Biochemist: A tyrosine sits on a helix of our target, a ModE family transcriptional regulator from Burkholderiales, near a tryptophan and a glycine-rich loop.

The target sequence is: MRIRHRDLLAIGPGKVDLLEAIQAHGSIAAAARSMGMSYRRAWLLIDELNRALREPATHSGHGGVSGGGSGLTPAGERLVALYRDIEKTAQRACAEQLDGLLGLLKD

The starting minibinder is: SNAVLDIRTTRTVVGGATIYVGETADGRIRLEVVVKENEKPTAELRKAKGVTREKVEQVMAEAFDLVNRYHPEYMLQLFALQDELLN

Predicted structure:
């Protein structure tokens, strides 16, 4: 599910998956590798997201990791939590509509 | 012999970071970051012989994390240089 704010940003599963991977792995490099994504693509997705937010979703140097560590800010953690809650709520509330859509697809 | 990641940063200066990815005498990849005050940001990346593209990309990603932590303003230039190195 993609959530749009004017022409500024689309929040979708790709960016949220990447934020969760950064939180889990402690760096952009490790997160990108875990997702089969280039470092450049991961960095650009995060940069786009951070430029659109009132507070950045990520920070560098979190957790005292030597070298190029990264983590989520409180804003980043809140974004992930809200997106996953919206996703779960929508799946439960729209189950019949989702089944209807799937019924239009070939076997 | 082992290659050691060697990082140099300045505590107070927003300047250029020079990144060297080179081959040691024993054929390993070495990354060196040099930060110099008041110079244009540069990055020089060089693929070592006999090393796969994937391994080079992995080493570069770890180096890019270090540059991003201290000097995120150089990242777009570093990506352009990465393209030149790998293409």
């Amino acid at each position: 599910m993609r959530i749009r704010h004017r022409d500024l940003l689309a929040i979708g599963p790709g960016k949220v998956d990447l934020l969760e991977a950064i939180q889990a792995h402690g760096s952009i490099a490790a997160a990108a590798r875990s997702m089969g994504m280039s470092y450049r693509r991961a960095w650009l997705l995060i940069d786009e997201l951070n430029r659109a937010l009132r507070e950045p979703a990520t920070h560098s140097g979190h957790g005292g990791v030597s070298g190029g560590g990264s983590g989520l800010t409180p804003a980043g953690e809140r974004l992930v939590a809200l997106y996953r809650d919206i996703e779960k709520t929508a799946q439960r509330a729209c189950a019949e509509q989702l089944d209807g859509l799937l019924g239009l697809l070939k076997d | 012999s082992n290659a050691v990641l060697d990082i140099r940063t300045t505590r107070t200066v927003v300047g250029g970071a020079t990144i060297y990815v080179g081959e040691t005498a024993d054929g390993r990849i070495r990354l060196e970051v040099v930060v110099k005050e008041n110079e244009k940001p540069t990055a020089e990346l060089r693929k070592a012989k006999g090393v796969t593209r994937e391994k080079v990309e992995q080493v570069m990603a770890e180096a890019f994390d270090l540059v991003n932590r201290y000097h995120p303003e150089y990242m777009l230039q570093l990506f352009a240089l990465q393209d030149e190195l790998l293409n």

How does the binder meet that tyrosine?

Structural biologist: Its first helix surrounds target Y39 with A61, F64 and D65, while its second adds M75 and F79. All the structures and outcomes here are computed, not measured.

Biochemist: What does the opening round, R69Q in the first helix, do?

Structural biologist: Predicted affinity rises. The arginine lies against target S60, G67 and G68, hydrogen-bonding to the backbone of V65 and G67. Glutamine touches target G61, G67 and G68 and bonds to the G68 backbone, while binder D65 gains a backbone hydrogen bond to Y39. A shorter, neutral amide may suit this loop's exposed backbone. We keep R69Q.

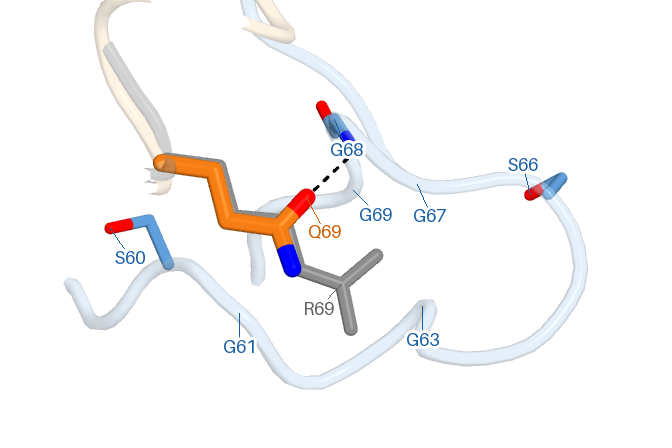
R69Q beside target S60, G61, G67 and G68, with the old side chain gray, the new one orange and target residues blue. The close-ups each come from a single predicted structure, whose polar contacts are dashed; the description keeps to bonds found in a majority of the models.

Biochemist: What about Q58D+F79T, one in each helix?

Structural biologist: The modelled interaction gets much weaker than for the best design so far, with no reliable placement of the binder. Q58 normally rests against target R33, and F79 against Y39, R40 and W43. Small, polar threonine probably cannot replace that ring, but the two mutations share the result.

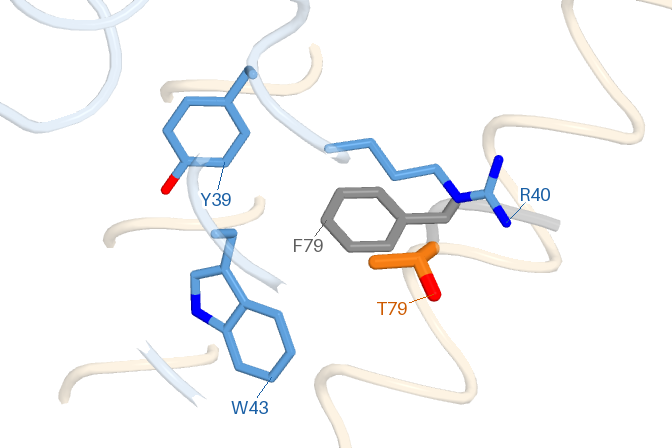
F79T with target Y39, R40 and W43.

Biochemist: And Q58E+Q69R?

Structural biologist: That variant is predicted to bind more weakly. E58 loses the contact with target R33, despite their opposite charges. The restored arginine touches only target G61, and the hydrogen bond to G68 goes, as does binder D65's backbone bond to Y39.

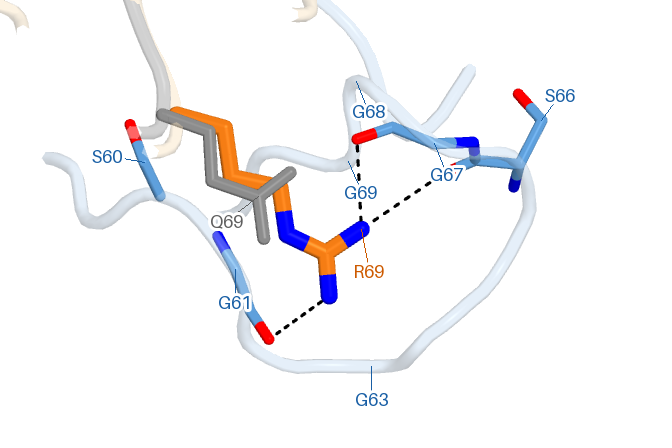
Q69R near target G61, G67 and G68.

Biochemist: How does D65R fare in the first helix?

Structural biologist: Predicted affinity falls sharply, and the binding arrangement becomes uncertain. The aspartate hydrogen-bonds to target S27, Y39 and the backbone of A29. Arginine is long and positive, and its side chain donates hydrogen bonds, so it presumably cannot stand in for a compact acceptor.

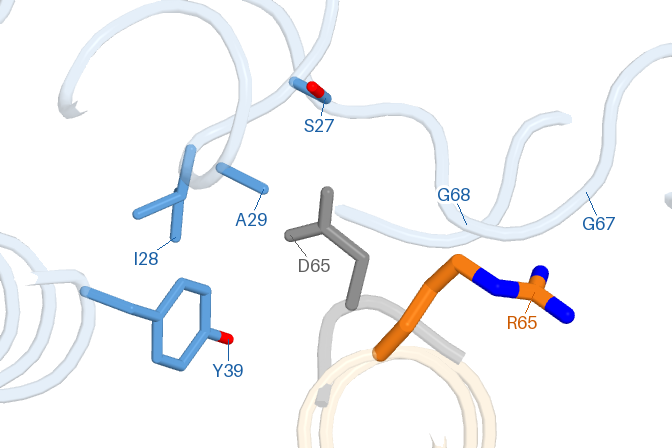
D65R among target S27, A29 and Y39.

Biochemist: Suppose the second helix takes F79L.

Structural biologist: The modelled interaction gets weaker. Leucine still reaches target Y39, R40 and W43, so the partners are unchanged. I infer that a broad, flat ring fits between those side chains better than a smaller aliphatic group.

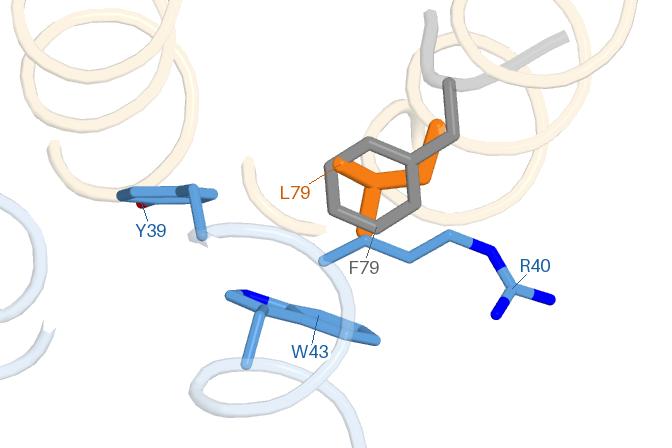
F79L against target Y39, R40 and W43.

Biochemist: Back in the first helix, what happens with D65S?

Structural biologist: The binder is predicted to bind far more weakly, and it finds no dependable position. Serine is small and polar, but its lone hydroxyl probably lacks the reach and charge to maintain aspartate's bonds to target S27, A29 and Y39.

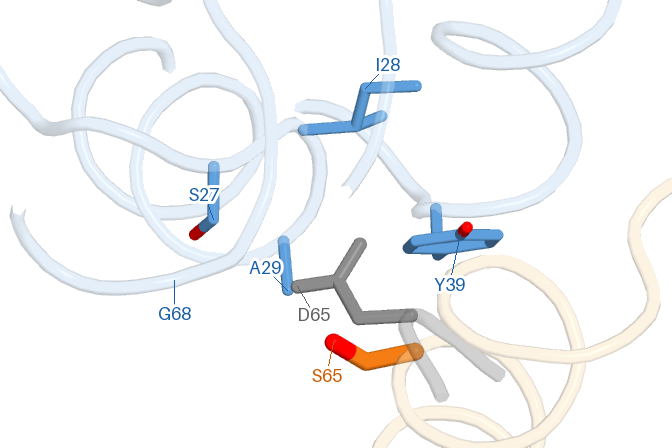
D65S with target S27, A29 and Y39.

Biochemist: What comes of L66F+M75E?

Structural biologist: Predicted affinity falls steeply, leaving no trustworthy model of the complex. L66 ordinarily touches target G67 and G68, and M75 lies across Y39 and W43. Putting a charge against those rings could be costly, as could crowding the loop with phenylalanine. This pair cannot separate the two.

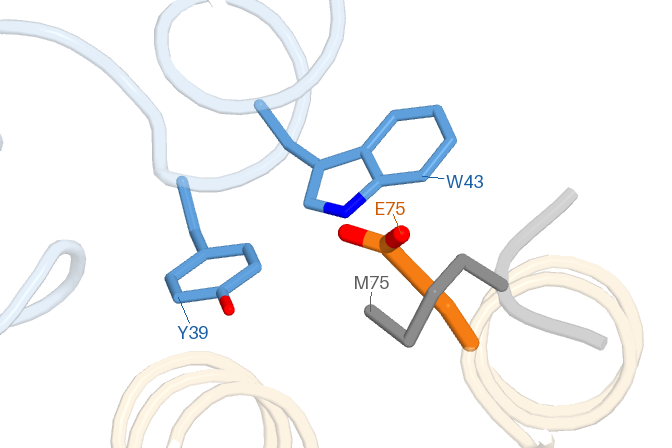
M75E by target Y39 and W43, with the variant laid onto the earlier design's pose.

Biochemist: And L76F, in the second helix?

Structural biologist: Predicted affinity is essentially unchanged. Leucine only grazes target W43 and L44, and phenylalanine meets them more fully, but binder Q58 loses its contact with R33. The added hydrophobic contact brings no net gain, so leucine stays.

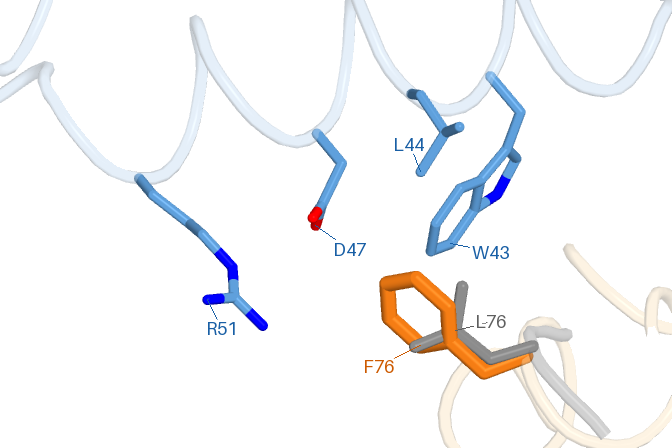
L76F next to target W43 and L44.

Biochemist: How about F79Y+D83S, both on that helix?

Structural biologist: The modelled interaction gets far weaker, and the binder's placement is doubtful. Tyrosine keeps the ring but adds a hydroxyl near target Y39, R40 and W43. Serine cannot reproduce D83's salt bridge to R40. Either change could be responsible.

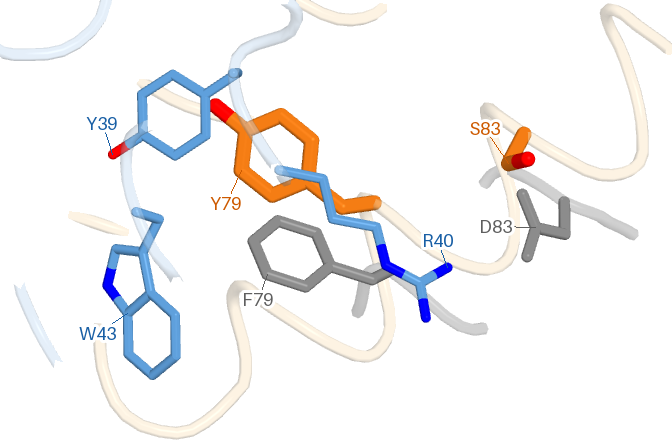
F79Y+D83S near target Y39, R40 and W43, with the variant laid onto the earlier design's pose.

Biochemist: What does F64P do to the first helix?

Structural biologist: Predicted affinity falls. Proline still touches target Y39, as phenylalanine does, but binder Q58 leaves R33, A61 leaves Y39, and D65 loses its bond to the A29 backbone. Proline lacks both an aromatic face and a backbone NH, so it may loosen the packing and distort the helix.

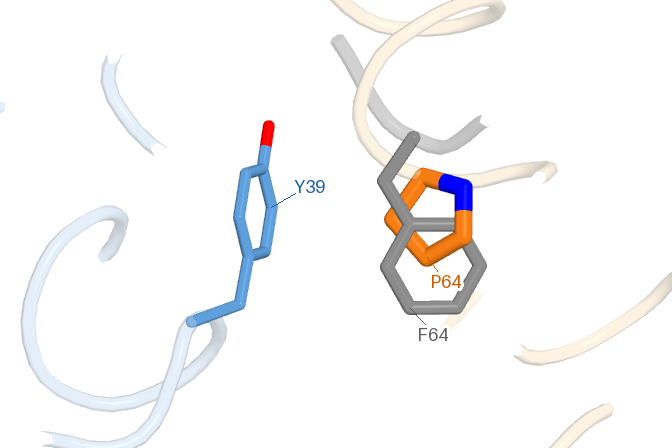
F64P beside target Y39.

Biochemist: Where does F79V leave us?

Structural biologist: With a variant predicted to bind much more weakly, and no convincing docked arrangement. Valine is hydrophobic, but probably too short to span target Y39, R40 and W43. Phenylalanine, leucine and valine fall in order of size, suggesting that this space needs filling.

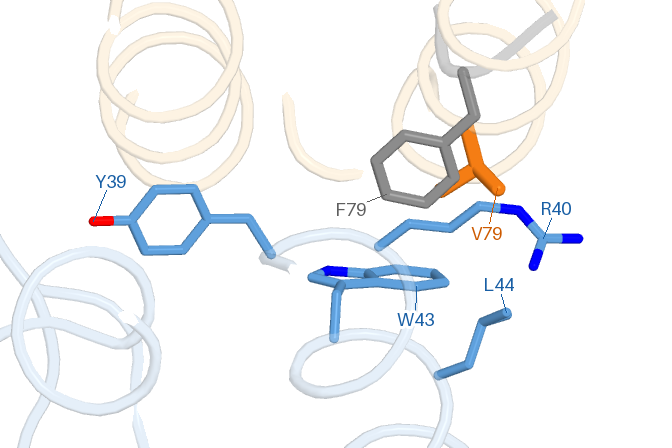
F79V with target Y39, R40, W43 and L44.

Biochemist: And F64I?

Structural biologist: The modelled interaction gets much weaker, and the binder cannot be placed with any certainty. Both replacements at 64 remove the ring that meets target Y39, so aromatic packing seems to matter. The contacts do not explain why isoleucine fares worse than proline.

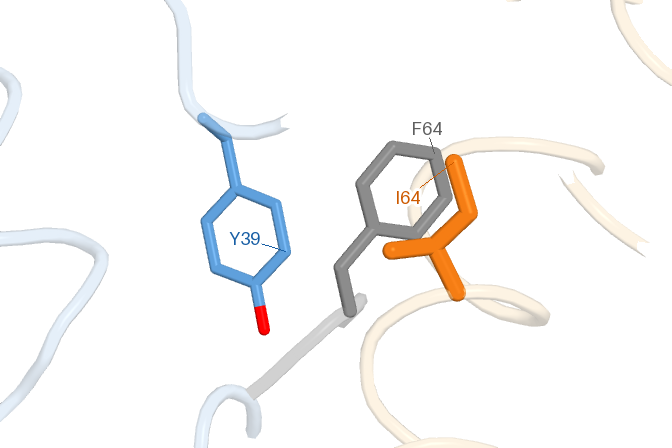
F64I next to target Y39.

Biochemist: T10S+Q69R pairs a strand mutation with a helix mutation. What happens?

Structural biologist: Predicted affinity falls. Neither threonine nor serine at 10 consistently touches the target. R69 meets target H62 and G68 without glutamine's hydrogen bond, while the Q58 contact with R33 and D65's backbone bond to Y39 disappear. Both returns to arginine carry a second mutation, but they agree with the opening round.

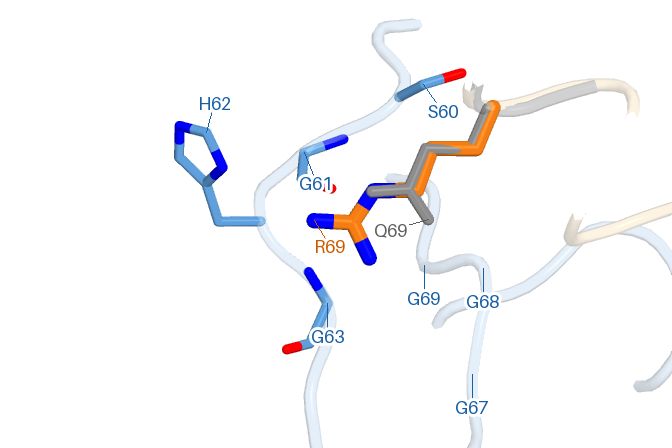
Q69R near target G61, H62 and G68.

Biochemist: What about V4E+K36R, in the binder's loops?

Structural biologist: This design is predicted to bind far more tightly. Neither position holds a steady target contact, before or after. Elsewhere, binder L5 settles against target R33, E62 forms a salt bridge with it, and Q69 bonds to the backbone of target G69. Binder Q58 leaves R33, and D65 loses its G68 contact and backbone bond to Y39.

The effect looks indirect, perhaps a shift that engages R33 better, and neither mutation can be credited alone. Both join R69Q in the best design so far.

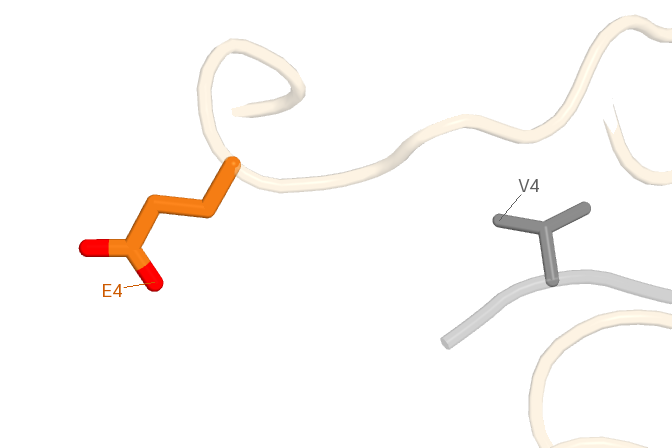
V4E, with the old binder laid onto the new pose and no target residue close enough to be drawn.

Biochemist: On that background, how does D65I+D83E do?

Structural biologist: Predicted affinity falls a long way, and the model no longer gives a credible binding position. Isoleucine's side chain cannot make aspartate's hydrogen bonds to target A29 and Y39. Glutamate keeps the charge facing R40 but changes the reach. Earlier rounds make me suspect D65I, though it is not isolated here.

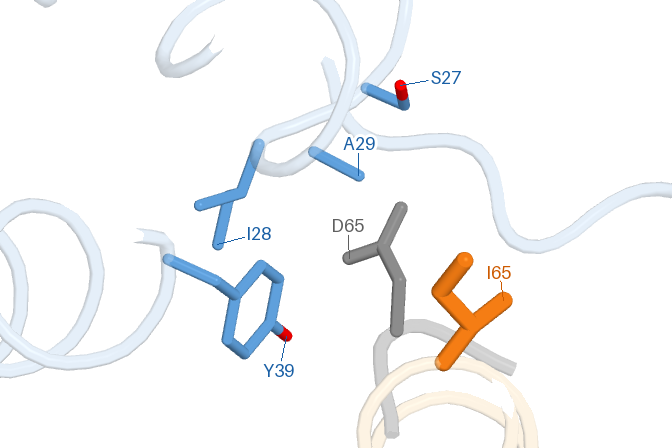
D65I among target S27, I28, A29 and Y39.

Biochemist: And L5F+N68Y, in a loop and the first helix?

Structural biologist: The modelled interaction gets far weaker. F5 loses leucine's contact with target R33. Y68 trades asparagine's hydrogen bond to W43 for contact with target I28, W43 and S60. Binder D65 gains a bond to S27, but E62's salt bridge and Q69's bond to target G69 vanish. The added bulk may displace these polar pairings, though either mutation could be the cause.

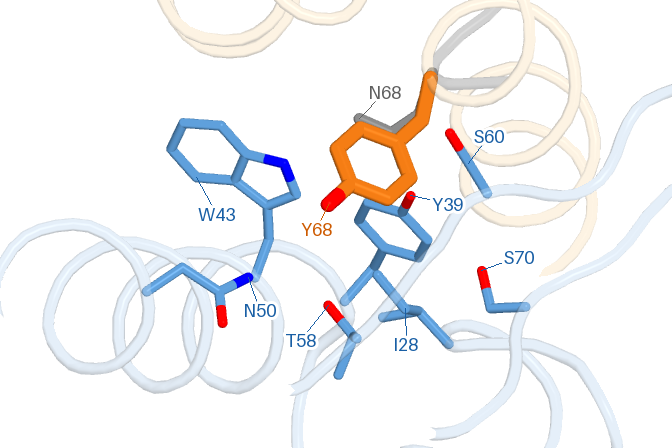
N68Y with target I28, W43 and S60.

Biochemist: What does P72E do in the second helix?

Structural biologist: The variant is predicted to bind much more weakly. Proline just brushes target W43, whereas glutamate brings a negative charge close to target D47, where repulsion is likely. Binder L5 also leaves R33, and Q69 loses its bond to target G69.

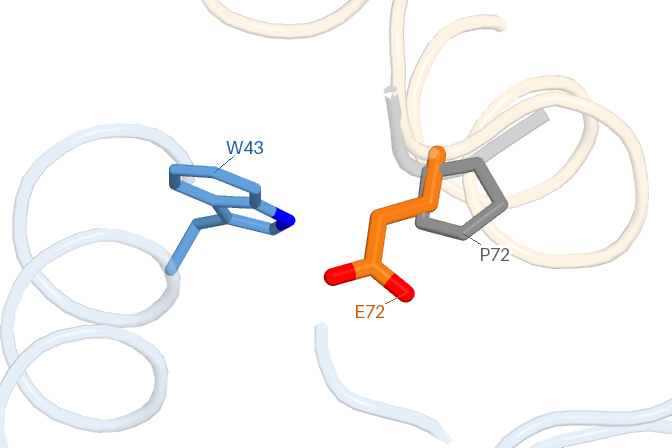
P72E beside target W43.

Biochemist: Which design comes out best overall?

Structural biologist: V4E+K36R+R69Q, with a confidently modelled interface and predicted affinity far above that of the start.

Its sequence is: SNAELDIRTTRTVVGGATIYVGETADGRIRLEVVVRENEKPTAELRKAKGVTREKVEQVMAEAFDLVNQYHPEYMLQLFALQDELLN

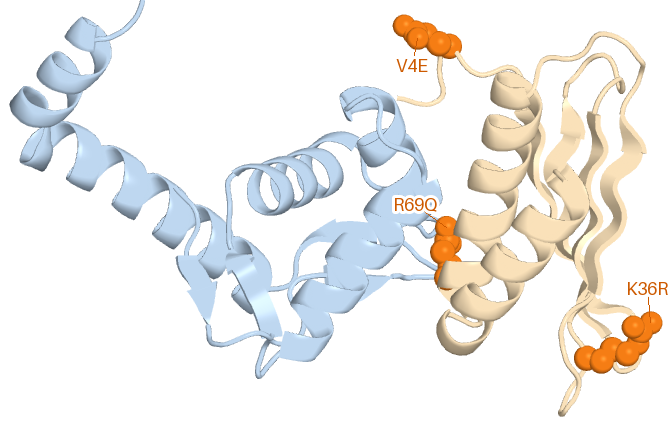
The whole final complex, with the target pale blue, the binder pale orange and side chains that differ from the start as orange spheres.

Biochemist: So what does this target want from a binder?

Structural biologist: The predictions favor a hydrophobic surface over target Y39 and W43, with phenylalanines at binder positions 64 and 79, supported by A61, M75 and L76. Around it they favor aspartate at 65, bonding to target Y39 and the A29 backbone, and glutamine at 69 for the glycine-rich loop.

The best model also pairs binder N68 with target W43, D83 with R40, and E62 and L5 with R33, although no single mutation tests those pairings. E4 and R36 are favored together, apparently indirectly.

The predictions argue against replacing the rings at 64 or 79 with aliphatic side chains, giving up the aspartate at 65, restoring arginine at 69, or placing an acid at 72 near target D47.